# Mutations in an antibody Fv modelled against a PadR family regulator

The target was a PadR family transcriptional regulator from an unclassified Phenylobacterium: MPEAIEIQLKKGALELCVLALLSHQDSYAYEIASRLADAIGMGEGTIYPLMRRLQGDGLVETYLVESPSGPPRKYYRLSESGRKTFEGQKDAWTSFSGAVDQIVFGGAE

The starting binder was an antibody Fv with heavy (HC) and light (LC) variable domains: VH: EVQLVESGGGLIQPGGSLRLSCVVSGFTISSYSVSWIRQAPGKGLEWVSVILDILGTFYADSVKGRFTISRDSSQNTLYLQMNSLRAEDTAVYYCARNNFGFDAWGQGTLVTVSS VL: DIQMTQSPSPLSASVGDRVTITCQASQDIDSVLNWYQQKPGKAPKLLIHDFDRLEAGVPSRFSGSGSGTDFTFTISSLQPEDIATYYCQQSYEYPLTFGGGTKVEIK

Folding the sequences together gives this model.
């Protein structure tokens, strides 16, 4: 059951992590997937479908950027509603994770 | 070192069932997606199935409803349960780790479906 | 499902030739495309991921380019050890799919 618990925790944070990356800088799909694979072990097989879902939900937008090495590359950026969603999710995560940490690790007397 | 080792292949009659195993070492199976990929003799590569932590399972249309992928993370092992086998399922079955492309493959296990 | 169409198949060339293999996706795959080399009796070997990123240890004579639906794999100067079948593969959407393969032979 530890694996199932870890999956639930990752699932709850996955969208927040993608939105957070885009809140700092617009990026393309490979870069987002690469950074999340490095940071939290979330494979590209999950990130690519998530990017399509976030676009369909109106939380991210795309635009093309010319590349000196070839044809244009698709970049993602937060929409206005995506930024609002990110800020709300960030606040909720901060409150929830802080409370959980106090319960799990607090009171070691 | 990263290694994947398939087993469980063999000769089976049409309509039969077979279970393949893929034991991985050098990485934790839950840290990457590991797929089943097959190649019929003299033919090209066909992706078969994957199991993901969050999004669940996916299958090629040619095997959907007949094959079931599963894994046991405590054993670092991936499984493919193949039911209602057909002649066209005859192939070498590989398991392969996806790390921005299938960057590590097993040696393959041969499944032959023939009368 | 996304179909991947490779051409030419097969391909004959001389040592030293520039070899070009094309791969066309049936829809935009956001450049999430990989190239593999397979020699007889062996598992495939990943050469290029994300359309143009060369894997470590792969000789620089191999390269990839393209975008959207049209991708190209190039061997700048064919060597005898490059005789193999080459596959493209998209990782954009499940089911993942491979091209039909291009067998490269020395003439």
């Amino acid at each position: 059951m530890p694996e199932a618990i870890e999956i639930q925790l990752k699932k709850g944070a996955l969208e927040l992590c993608v939105l957070a990356l885009l809140s700092h800088q617009d990026s393309y799909a490979y870069e987002i997937a690469s950074r999340l694979a490095d940071a939290i072990g979330m494979g590209e097989g999950t990130i690519y479908p998530l990017m399509r879902r976030l676009q369909g939900d109106g939380l991210v937008e795309t635009y093309l950027v010319e590349s000196p090495s070839g044809p244009p590359r698709k970049y993602y950026r937060l929409s206005e509603s995506g930024r609002k969603t990110f800020e709300g999710q960030k606040d909720a995560w901060t409150s929830f994770s802080g409370a959980v940490d106090q319960i799990v690790f607090g009171g070691a007397e | 070192e990263v290694q994947l080792v398939e087993s469980g292949g063999g000769l089976i009659q049409p309509g039969g069932s077979l279970r393949l195993s893929c034991v991985v070492s050098g990485f934790t199976i839950s840290s990457y997606s590991v797929s089943w990929i097959r190649q019929a003799p003299g033919k090209g590569l066909e992706w078969v199935s994957v199991i993901l932590d969050i999004l669940g399972t996916f299958y090629a249309d040619s095997v959907k409803g007949r094959f079931t992928i599963s894994r046991d993370s405590s054993q670092n092992t991936l499984y493919l349960q193949m039911n209602s086998l057909r002649a066209e399922d005859t192939a070498v079955y590989y398991c392969a780790r996806n790390n921005f492309g299938f960057d590590a493959w097993g040696q393959g296990t041969l499944v032959t479906v023939s009368s | 499902d996304i179909q991947m169409t490779q051409s030419p198949s097969p391909l004959s060339a001389s040592v030293g030739d520039r070899v070009t293999i094309t791969c066309q996706a049936s829809q935009d795959i956001d450049s999430v495309l990989n190239w593999y080399q397979q020699k007889p009796g062996k598992a495939p070997k990943l050469l290029i991921h994300d359309f143009d990123r060369l894997e470590a240890g792969v000789p620089s004579r191999f390269s990839g380019s393209g975008s959207g639906t049209d991708f190209t794999f190039t061997i700048s100067s064919l060597q005898p050890e490059d005789i193999a079948t080459y596959y493209c593969q998209q990782s954009y959407e499940y089911p993942l799919t491979f091209g039909g393969g291009t067998k490269v032979e020395i003439k």

Residues are numbered sequentially along each chain shown, without an antibody numbering scheme. All structures and binding outcomes were computed, and none was measured.

The site spanned several target helices and a neighbouring strand and loop region. In the starting model, CDR-H2 lay against target Ile7, Lys10, Lys11, Leu14, Met42, Thr46 and Pro49, while HC Phe100 in CDR-H3 rested on target Tyr30, Ala33, Ser34, Ala37 and Glu44. On the LC side, CDR-L1 reached target Tyr48, Lys74 and Tyr76, CDR-L2 met Tyr28 and Tyr30, and CDR-L3 met Gly45 and Arg52.

Each variant was built from and compared with the template, meaning the best design up to that point.

## HC Asn98Ser

The binder was first modified through HC Asn98Ser, and its predicted affinity for the target rose. In CDR-H3, the asparagine had only grazed target Glu44, whereas the serine formed a hydrogen bond with it. The shorter side chain probably placed its hydroxyl at a better distance or angle to donate to this acidic residue. The variant became the template.

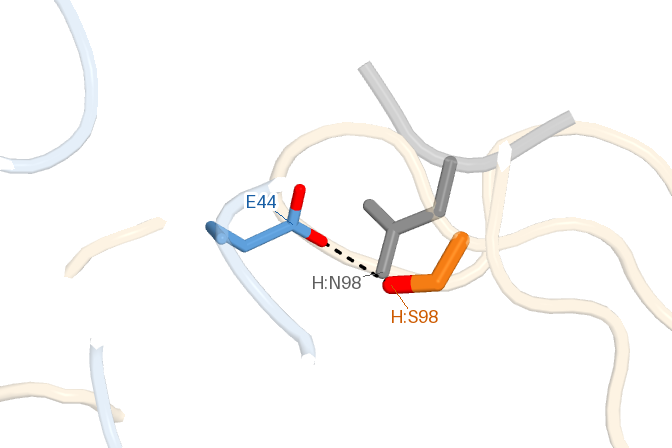
HC Asn98Ser is shown beside target Glu44, with the old side chain in gray, the new one in orange and target residues in blue. Each close-up shows one of several predicted models, with close polar atoms joined by dashes; some don't hold up in repeat predictions, and the text doesn't count them.

## HC Ser33Gly

Following HC Ser33Gly, the complex showed essentially unchanged predicted binding. This CDR-H1 serine had made marginal contact with target Gly45, and the glycine made no persistent contact with the target. Nearby, HC Ile54 gained packing against target Thr46. The serine hydroxyl appeared to have contributed little, which would explain why it could be removed without a clear cost. The template was retained.

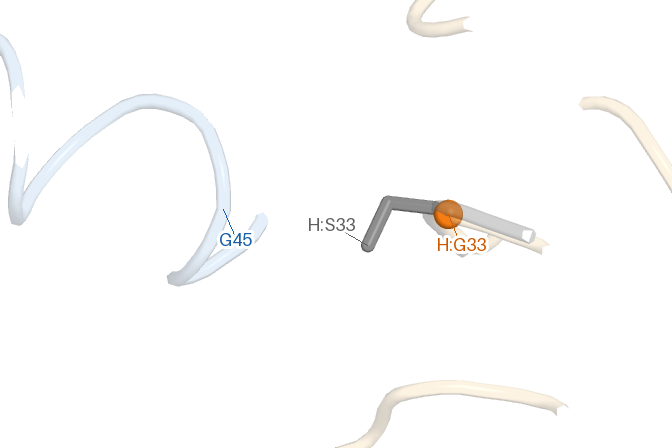
HC Ser33Gly is shown with target Gly45.

## LC Tyr94Gly

LC Tyr94Gly amounted to a downgrade in modelled binding. The CDR-L3 tyrosine had hydrogen-bonded to the backbone of target Gly45 and lain against target Pro49, and the glycine did neither. HC Leu52 picked up contact with that proline, but this evidently did not compensate. In this template, the cost may have come from the lost contacts, from the extra backbone freedom that glycine gives a loop, or from both. The mutation was discarded.

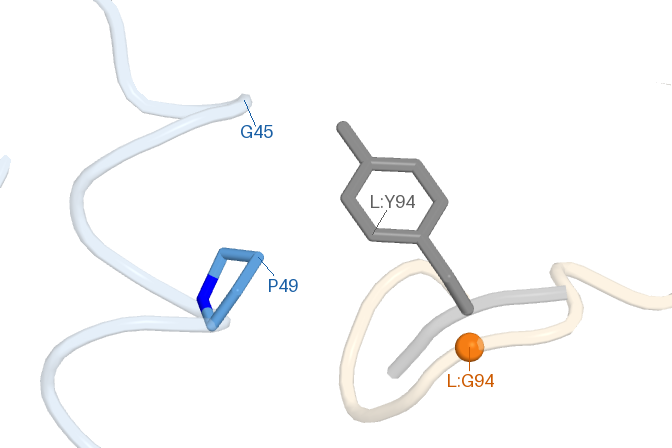
LC Tyr94Gly is shown with target Gly45 and Pro49.

## HC Leu55Phe

HC Leu55Phe was judged unfavorable for predicted binding. The CDR-H2 leucine had contacted target Thr46 and Pro49. The phenylalanine kept Thr46 but exchanged Pro49 for target Leu50 and Arg53, and HC Ile54 also came against Thr46. The larger side chain thus reached further along the target without benefit. A rigid, flat ring may have fitted this surface less well than the branched leucine, although the contacts alone did not establish that. Leucine was kept.

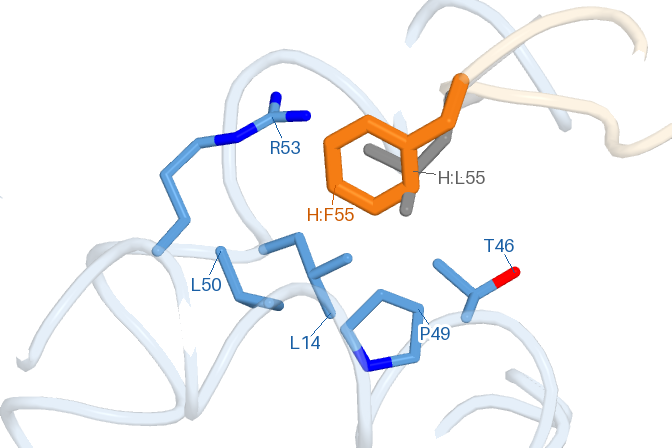
HC Leu55Phe is shown with target Leu14, Thr46, Pro49, Leu50 and Arg53.

## HC Gly56Asp

With HC Gly56Asp, computed affinity increased. The glycine had no lasting contact with the target, whereas the aspartate formed a salt bridge with target Lys11. The surrounding contacts also shifted. HC Asp53 paired with target Lys10, HC Leu52 met target Thr46, and HC Ser30 met target Glu3. In exchange, HC Ile54 left target Leu14, and HC Leu55 left target Thr46 and Pro49.

Added negative charge in CDR-H2 plausibly suited the adjacent target lysines, though the rearranged packing may have shared in the gain. This variant became the template.

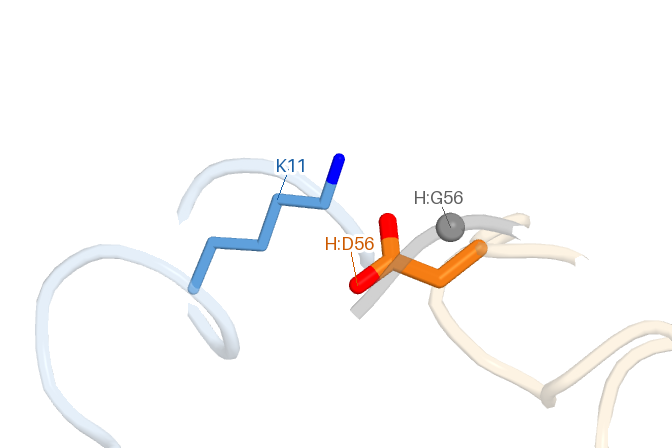
HC Gly56Asp is shown with target Lys11.

## HC Ile54Phe

After HC Ile54Phe, the complex showed impaired binding in the prediction. The CDR-H2 isoleucine had lain against target Lys10, Lys11 and Thr46, with a backbone hydrogen bond to Lys11. The phenylalanine preserved the packing and added target Met42, but lacked that bond. HC Leu52 also lost target Thr46, and the salt bridge from HC Asp53 to target Lys10 disappeared, although LC Arg53 gained a hydrogen bond to target Tyr28. The bulkier ring probably disturbed the seating of its neighbours in the loop. The template was unchanged.

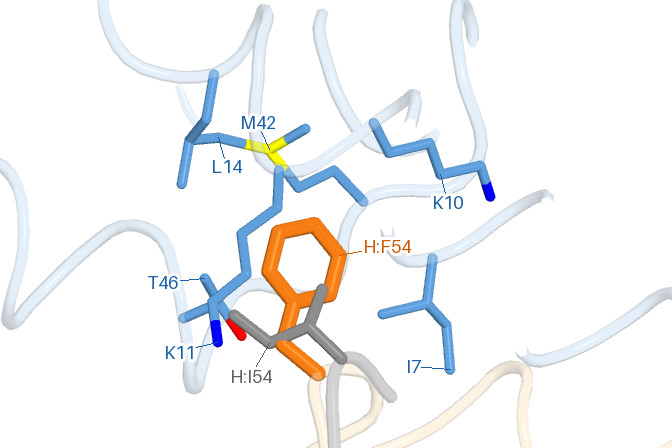
HC Ile54Phe is shown with target Ile7, Lys10, Lys11, Leu14, Met42 and Thr46.

## LC Tyr92Trp

LC Tyr92Trp represented an upgrade in predicted binding. The CDR-L3 tyrosine had rested on target Arg52 alone, while the tryptophan covered Tyr48, Met51 and Arg52 on the same target helix. The broader indole ring appeared well matched to this patch, which offered aromatic, nonpolar and cationic groups to pack against.

Elsewhere, HC Ile54 gained contact with target Ile7, and LC Arg53 hydrogen-bonded to target Tyr28. The improvement came despite the loss of the HC Ser30 contact with target Glu3 and of hydrogen bonds from HC Asp53 to target Thr46 and from the HC Ile54 backbone to target Lys11. The tryptophan was carried forward.

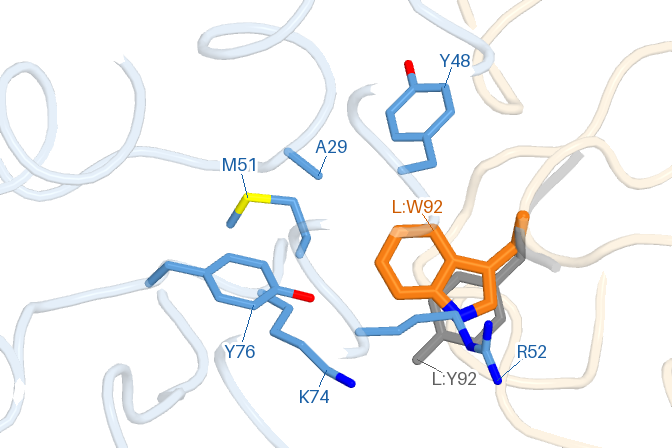
LC Tyr92Trp is shown with target Ala29, Tyr48, Met51, Arg52, Lys74 and Tyr76.

## LC Glu55Gln

LC Glu55Gln was rated neutral for modelled binding. Neither side chain at this CDR-L2 position engaged the target consistently. Replacing a carboxylate with an amide of similar size, away from the contact surface, presumably left the interface much as it was. The mutation was not adopted.

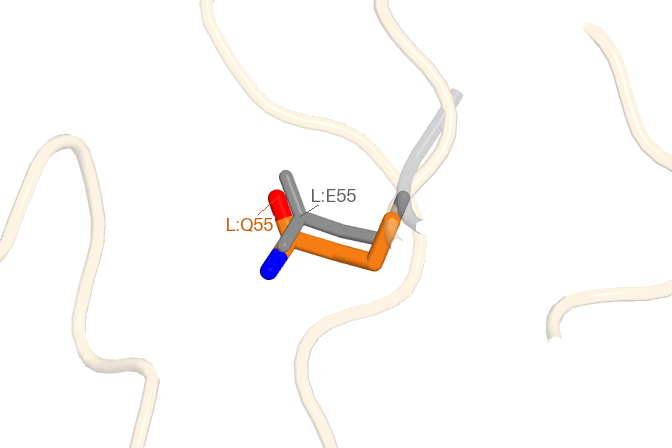
LC Glu55Gln is shown with no target residue near enough to be drawn.

## LC Asp30Leu

When the binder was modified through LC Asp30Leu, its expected affinity fell. The CDR-L1 aspartate had both contacted and hydrogen-bonded to target Tyr76. The leucine lay against target Tyr76 and Lys74 but could not accept a hydrogen bond, and a new bond between HC Asp53 and target Thr46 did not offset the change. With a hydroxyl and a positive charge on display, this strand surface probably suited a carboxylate better than a hydrocarbon. Aspartate was kept.

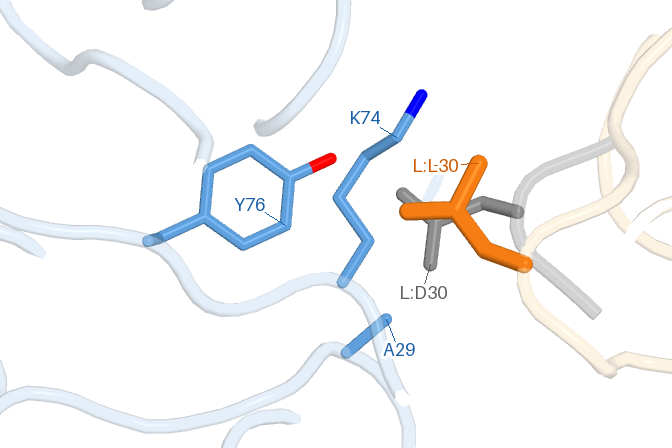
LC Asp30Leu is shown with target Ala29, Lys74 and Tyr76.

## HC Ser33Asp/LC Leu96Tyr

Following HC Ser33Asp/LC Leu96Tyr, the complex showed improved predicted binding. In CDR-H1, the aspartate replaced the serine's glancing contact with a hydrogen bond to the backbone of target Gly45. In CDR-L3, the leucine had made no stable target contact, and the tyrosine just brushed the same glycine.

New backbone hydrogen bonds ran from HC Gly101 to target Glu44 and from LC Trp92 to target Arg52, and HC Ile54 met target Met42. HC Ser98 lost its bond to target Glu44, and LC Asp30 lost its packing against target Tyr76.

A carboxylate is a good acceptor for an exposed backbone amide, and the tyrosine may have supported the surrounding loops. Neither mutation was tested alone, however, so the gain could be assigned only to the pair. Both entered the template.

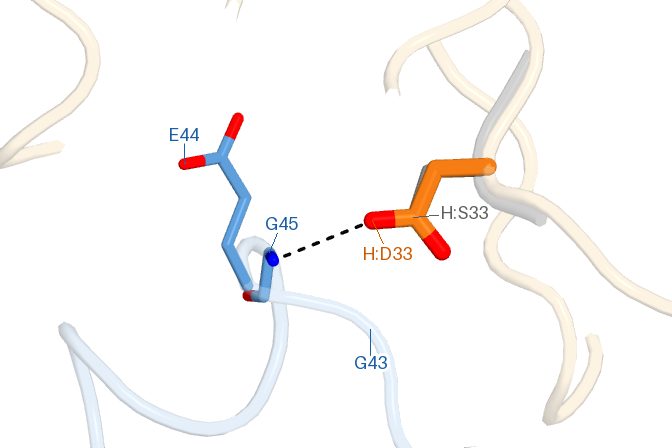
HC Ser33Asp is shown with target Gly43, Glu44 and Gly45.

## HC Asp56Val/LC Ser91Ile

HC Asp56Val/LC Ser91Ile proved a severe downgrade in computed binding, and the Fv adopted a different pose. HC Asp56 had formed a salt bridge with target Lys11, and LC Ser91 in CDR-L3 had lightly touched target Glu44 and Tyr48. In the new pose, the valine lay on target Tyr48, and the isoleucine backbone hydrogen-bonded to target Arg53.

These contacts reflected a relocated binder and said little about local fit. Removal of the charge, crowding by a branched side chain in place of serine, or both could have disfavored the earlier pose. Both mutations were discarded.

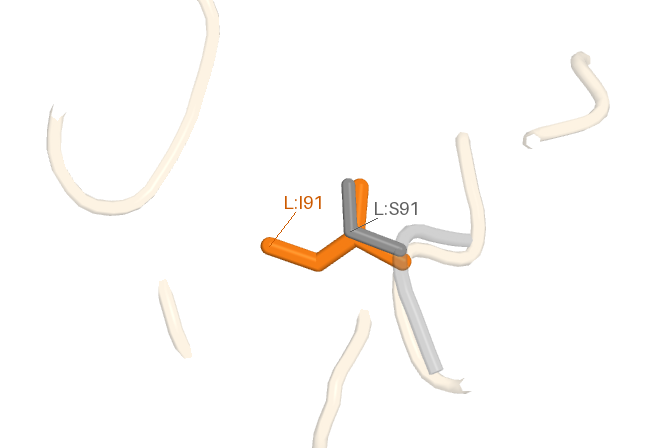
LC Ser91Ile is shown with the previous binder superimposed on the new pose and no target residue near enough to be drawn.

## LC Tyr96Arg

LC Tyr96Arg was judged detrimental to predicted binding. The tyrosine had skimmed target Gly45, and the arginine skimmed both Gly45 and Glu44 without forming a salt bridge. LC Phe51 lost its packing on target Pro71, as did LC Glu93 on target Arg52. Conversely, LC Asp30 regained packing on target Tyr76, and LC Arg53 moved away from the like charge of target Arg73.

The direct contacts explained little. This position typically lies where the two variable domains meet, so an unpaired charge there may have unsettled nearby loops. Tyrosine was retained.

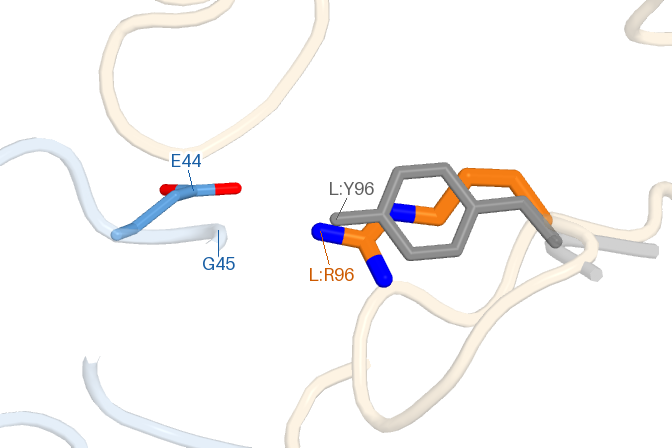
LC Tyr96Arg is shown with target Glu44 and Gly45.

## HC Ser30Arg

With HC Ser30Arg, modelled affinity held roughly steady. The CDR-H1 serine had been at the limit of contact with target Glu3. The arginine lay against that residue and formed a salt bridge with target Glu6. An ion pair at the rim of an interface competes with water and restrains a flexible side chain, which may explain why this one brought no clear gain. The template stayed as it was.

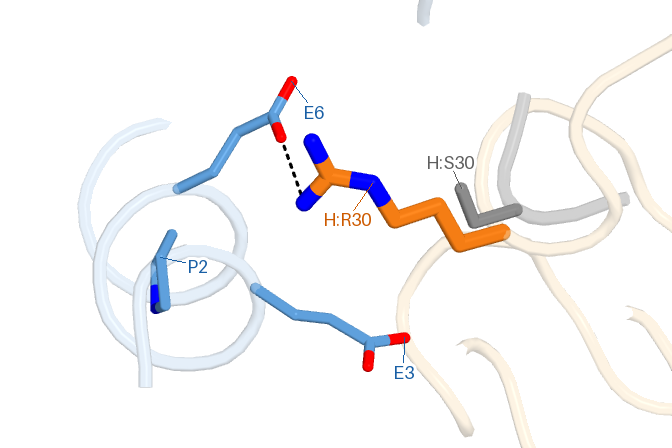
HC Ser30Arg is shown with target Pro2, Glu3 and Glu6.

## LC Val32Phe

After LC Val32Phe, the complex showed weaker predicted binding. The CDR-L1 valine had sat against target Tyr48, whereas the phenylalanine contacted target Ala29 and Tyr30 instead. Hydrogen bonds were lost from LC Asp30 to target Tyr76 and from the HC Gly101 backbone to target Glu44, and LC Tyr94 left target Pro49. HC Asp33 also came close to the like charge of target Glu44.

HC Ser98 recovered its bond to target Glu44 and HC Ile54 met target Lys10, but these gains were evidently insufficient. The ring was probably too large for the valine's space and shifted contacts across both chains. Valine was kept.

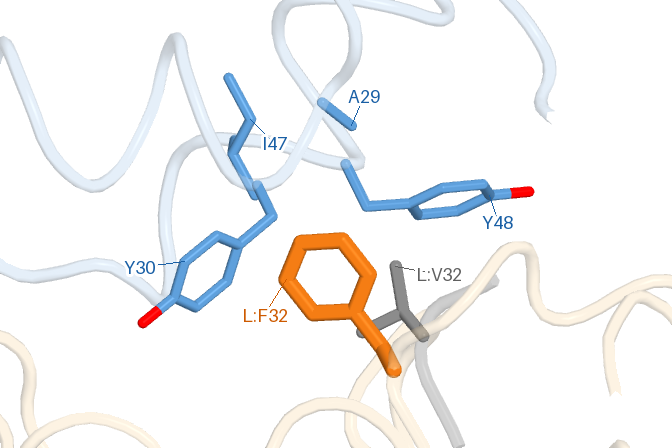
LC Val32Phe is shown with target Ala29, Tyr30, Ile47 and Tyr48.

## LC Tyr94Ser

LC Tyr94Ser amounted to a neutral mutation for predicted binding. The serine gave up the tyrosine's hydrogen bond to the target Gly45 backbone and its packing on Gly45 and Pro49. LC Trp92 gained contact with target Ala29, while HC Asp56 lost its salt bridge with target Lys11.

Glycine had removed similar contacts at this position and fared worse, so those contacts alone could not account for both results. Serine may have preserved the loop conformation better, or the later template, in which HC Asp33 also bonded to target Gly45, may have depended less on the tyrosine. The template was retained.

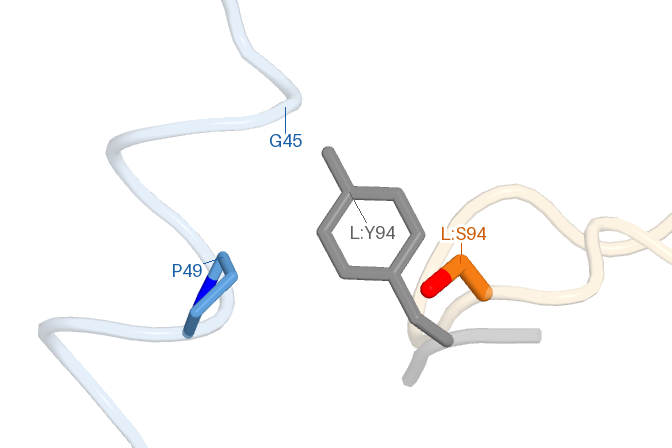
LC Tyr94Ser is shown with target Gly45 and Pro49.

## Final design

The best design combined HC Ser33Asp/Gly56Asp/Asn98Ser with LC Tyr92Trp/Leu96Tyr. Its predicted binding was far better than that of the starting Fv, and its interface was modelled with confidence.

The final sequence was: VH: EVQLVESGGGLIQPGGSLRLSCVVSGFTISSYDVSWIRQAPGKGLEWVSVILDILDTFYADSVKGRFTISRDSSQNTLYLQMNSLRAEDTAVYYCARSNFGFDAWGQGTLVTVSS VL: DIQMTQSPSPLSASVGDRVTITCQASQDIDSVLNWYQQKPGKAPKLLIHDFDRLEAGVPSRFSGSGSGTDFTFTISSLQPEDIATYYCQQSWEYPYTFGGGTKVEIK

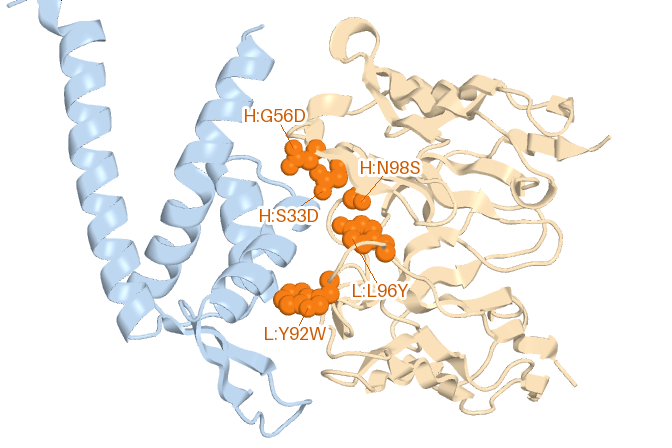
The whole final complex is shown with the target in pale blue, the binder in pale orange and the side chains that differ from the start as orange spheres.

## What the predictions favored at this site

Around target Glu44 and Gly45, the predictions favored well-placed hydrogen bonds. Serine was preferred to asparagine at HC position 98, although its bond did not persist in the final model. There, HC Asp33 and LC Tyr94 bonded to the target Gly45 backbone, and the HC Gly101 backbone bonded to target Glu44. The benefit of HC Asp33 was seen only together with LC Tyr96.

Near the target's lysines, acidic side chains were favored: HC Asp56 facing target Lys11, and LC Asp30 beside target Lys74 and Tyr76. A further salt bridge at the rim, to target Glu6, offered no clear advantage.

Aromatic bulk was favored selectively. Tryptophan at LC position 92 suited the patch formed by target Tyr48, Met51 and Arg52. HC Phe100 remained on target Tyr30, Ala33, Ser34, Ala37 and Glu44, and CDR-L2 also stayed against target Tyr30, but these contacts were never tested by mutation. At HC Ile54, HC Leu55 and LC Val32, the existing aliphatic residues were preferred to phenylalanine.

Besides those enlargements, the predictions argued against leucine at LC position 30, glycine at LC position 94 and arginine at LC position 96. They argued most strongly against HC Asp56Val/LC Ser91Ile, the combination that changed the modelled pose.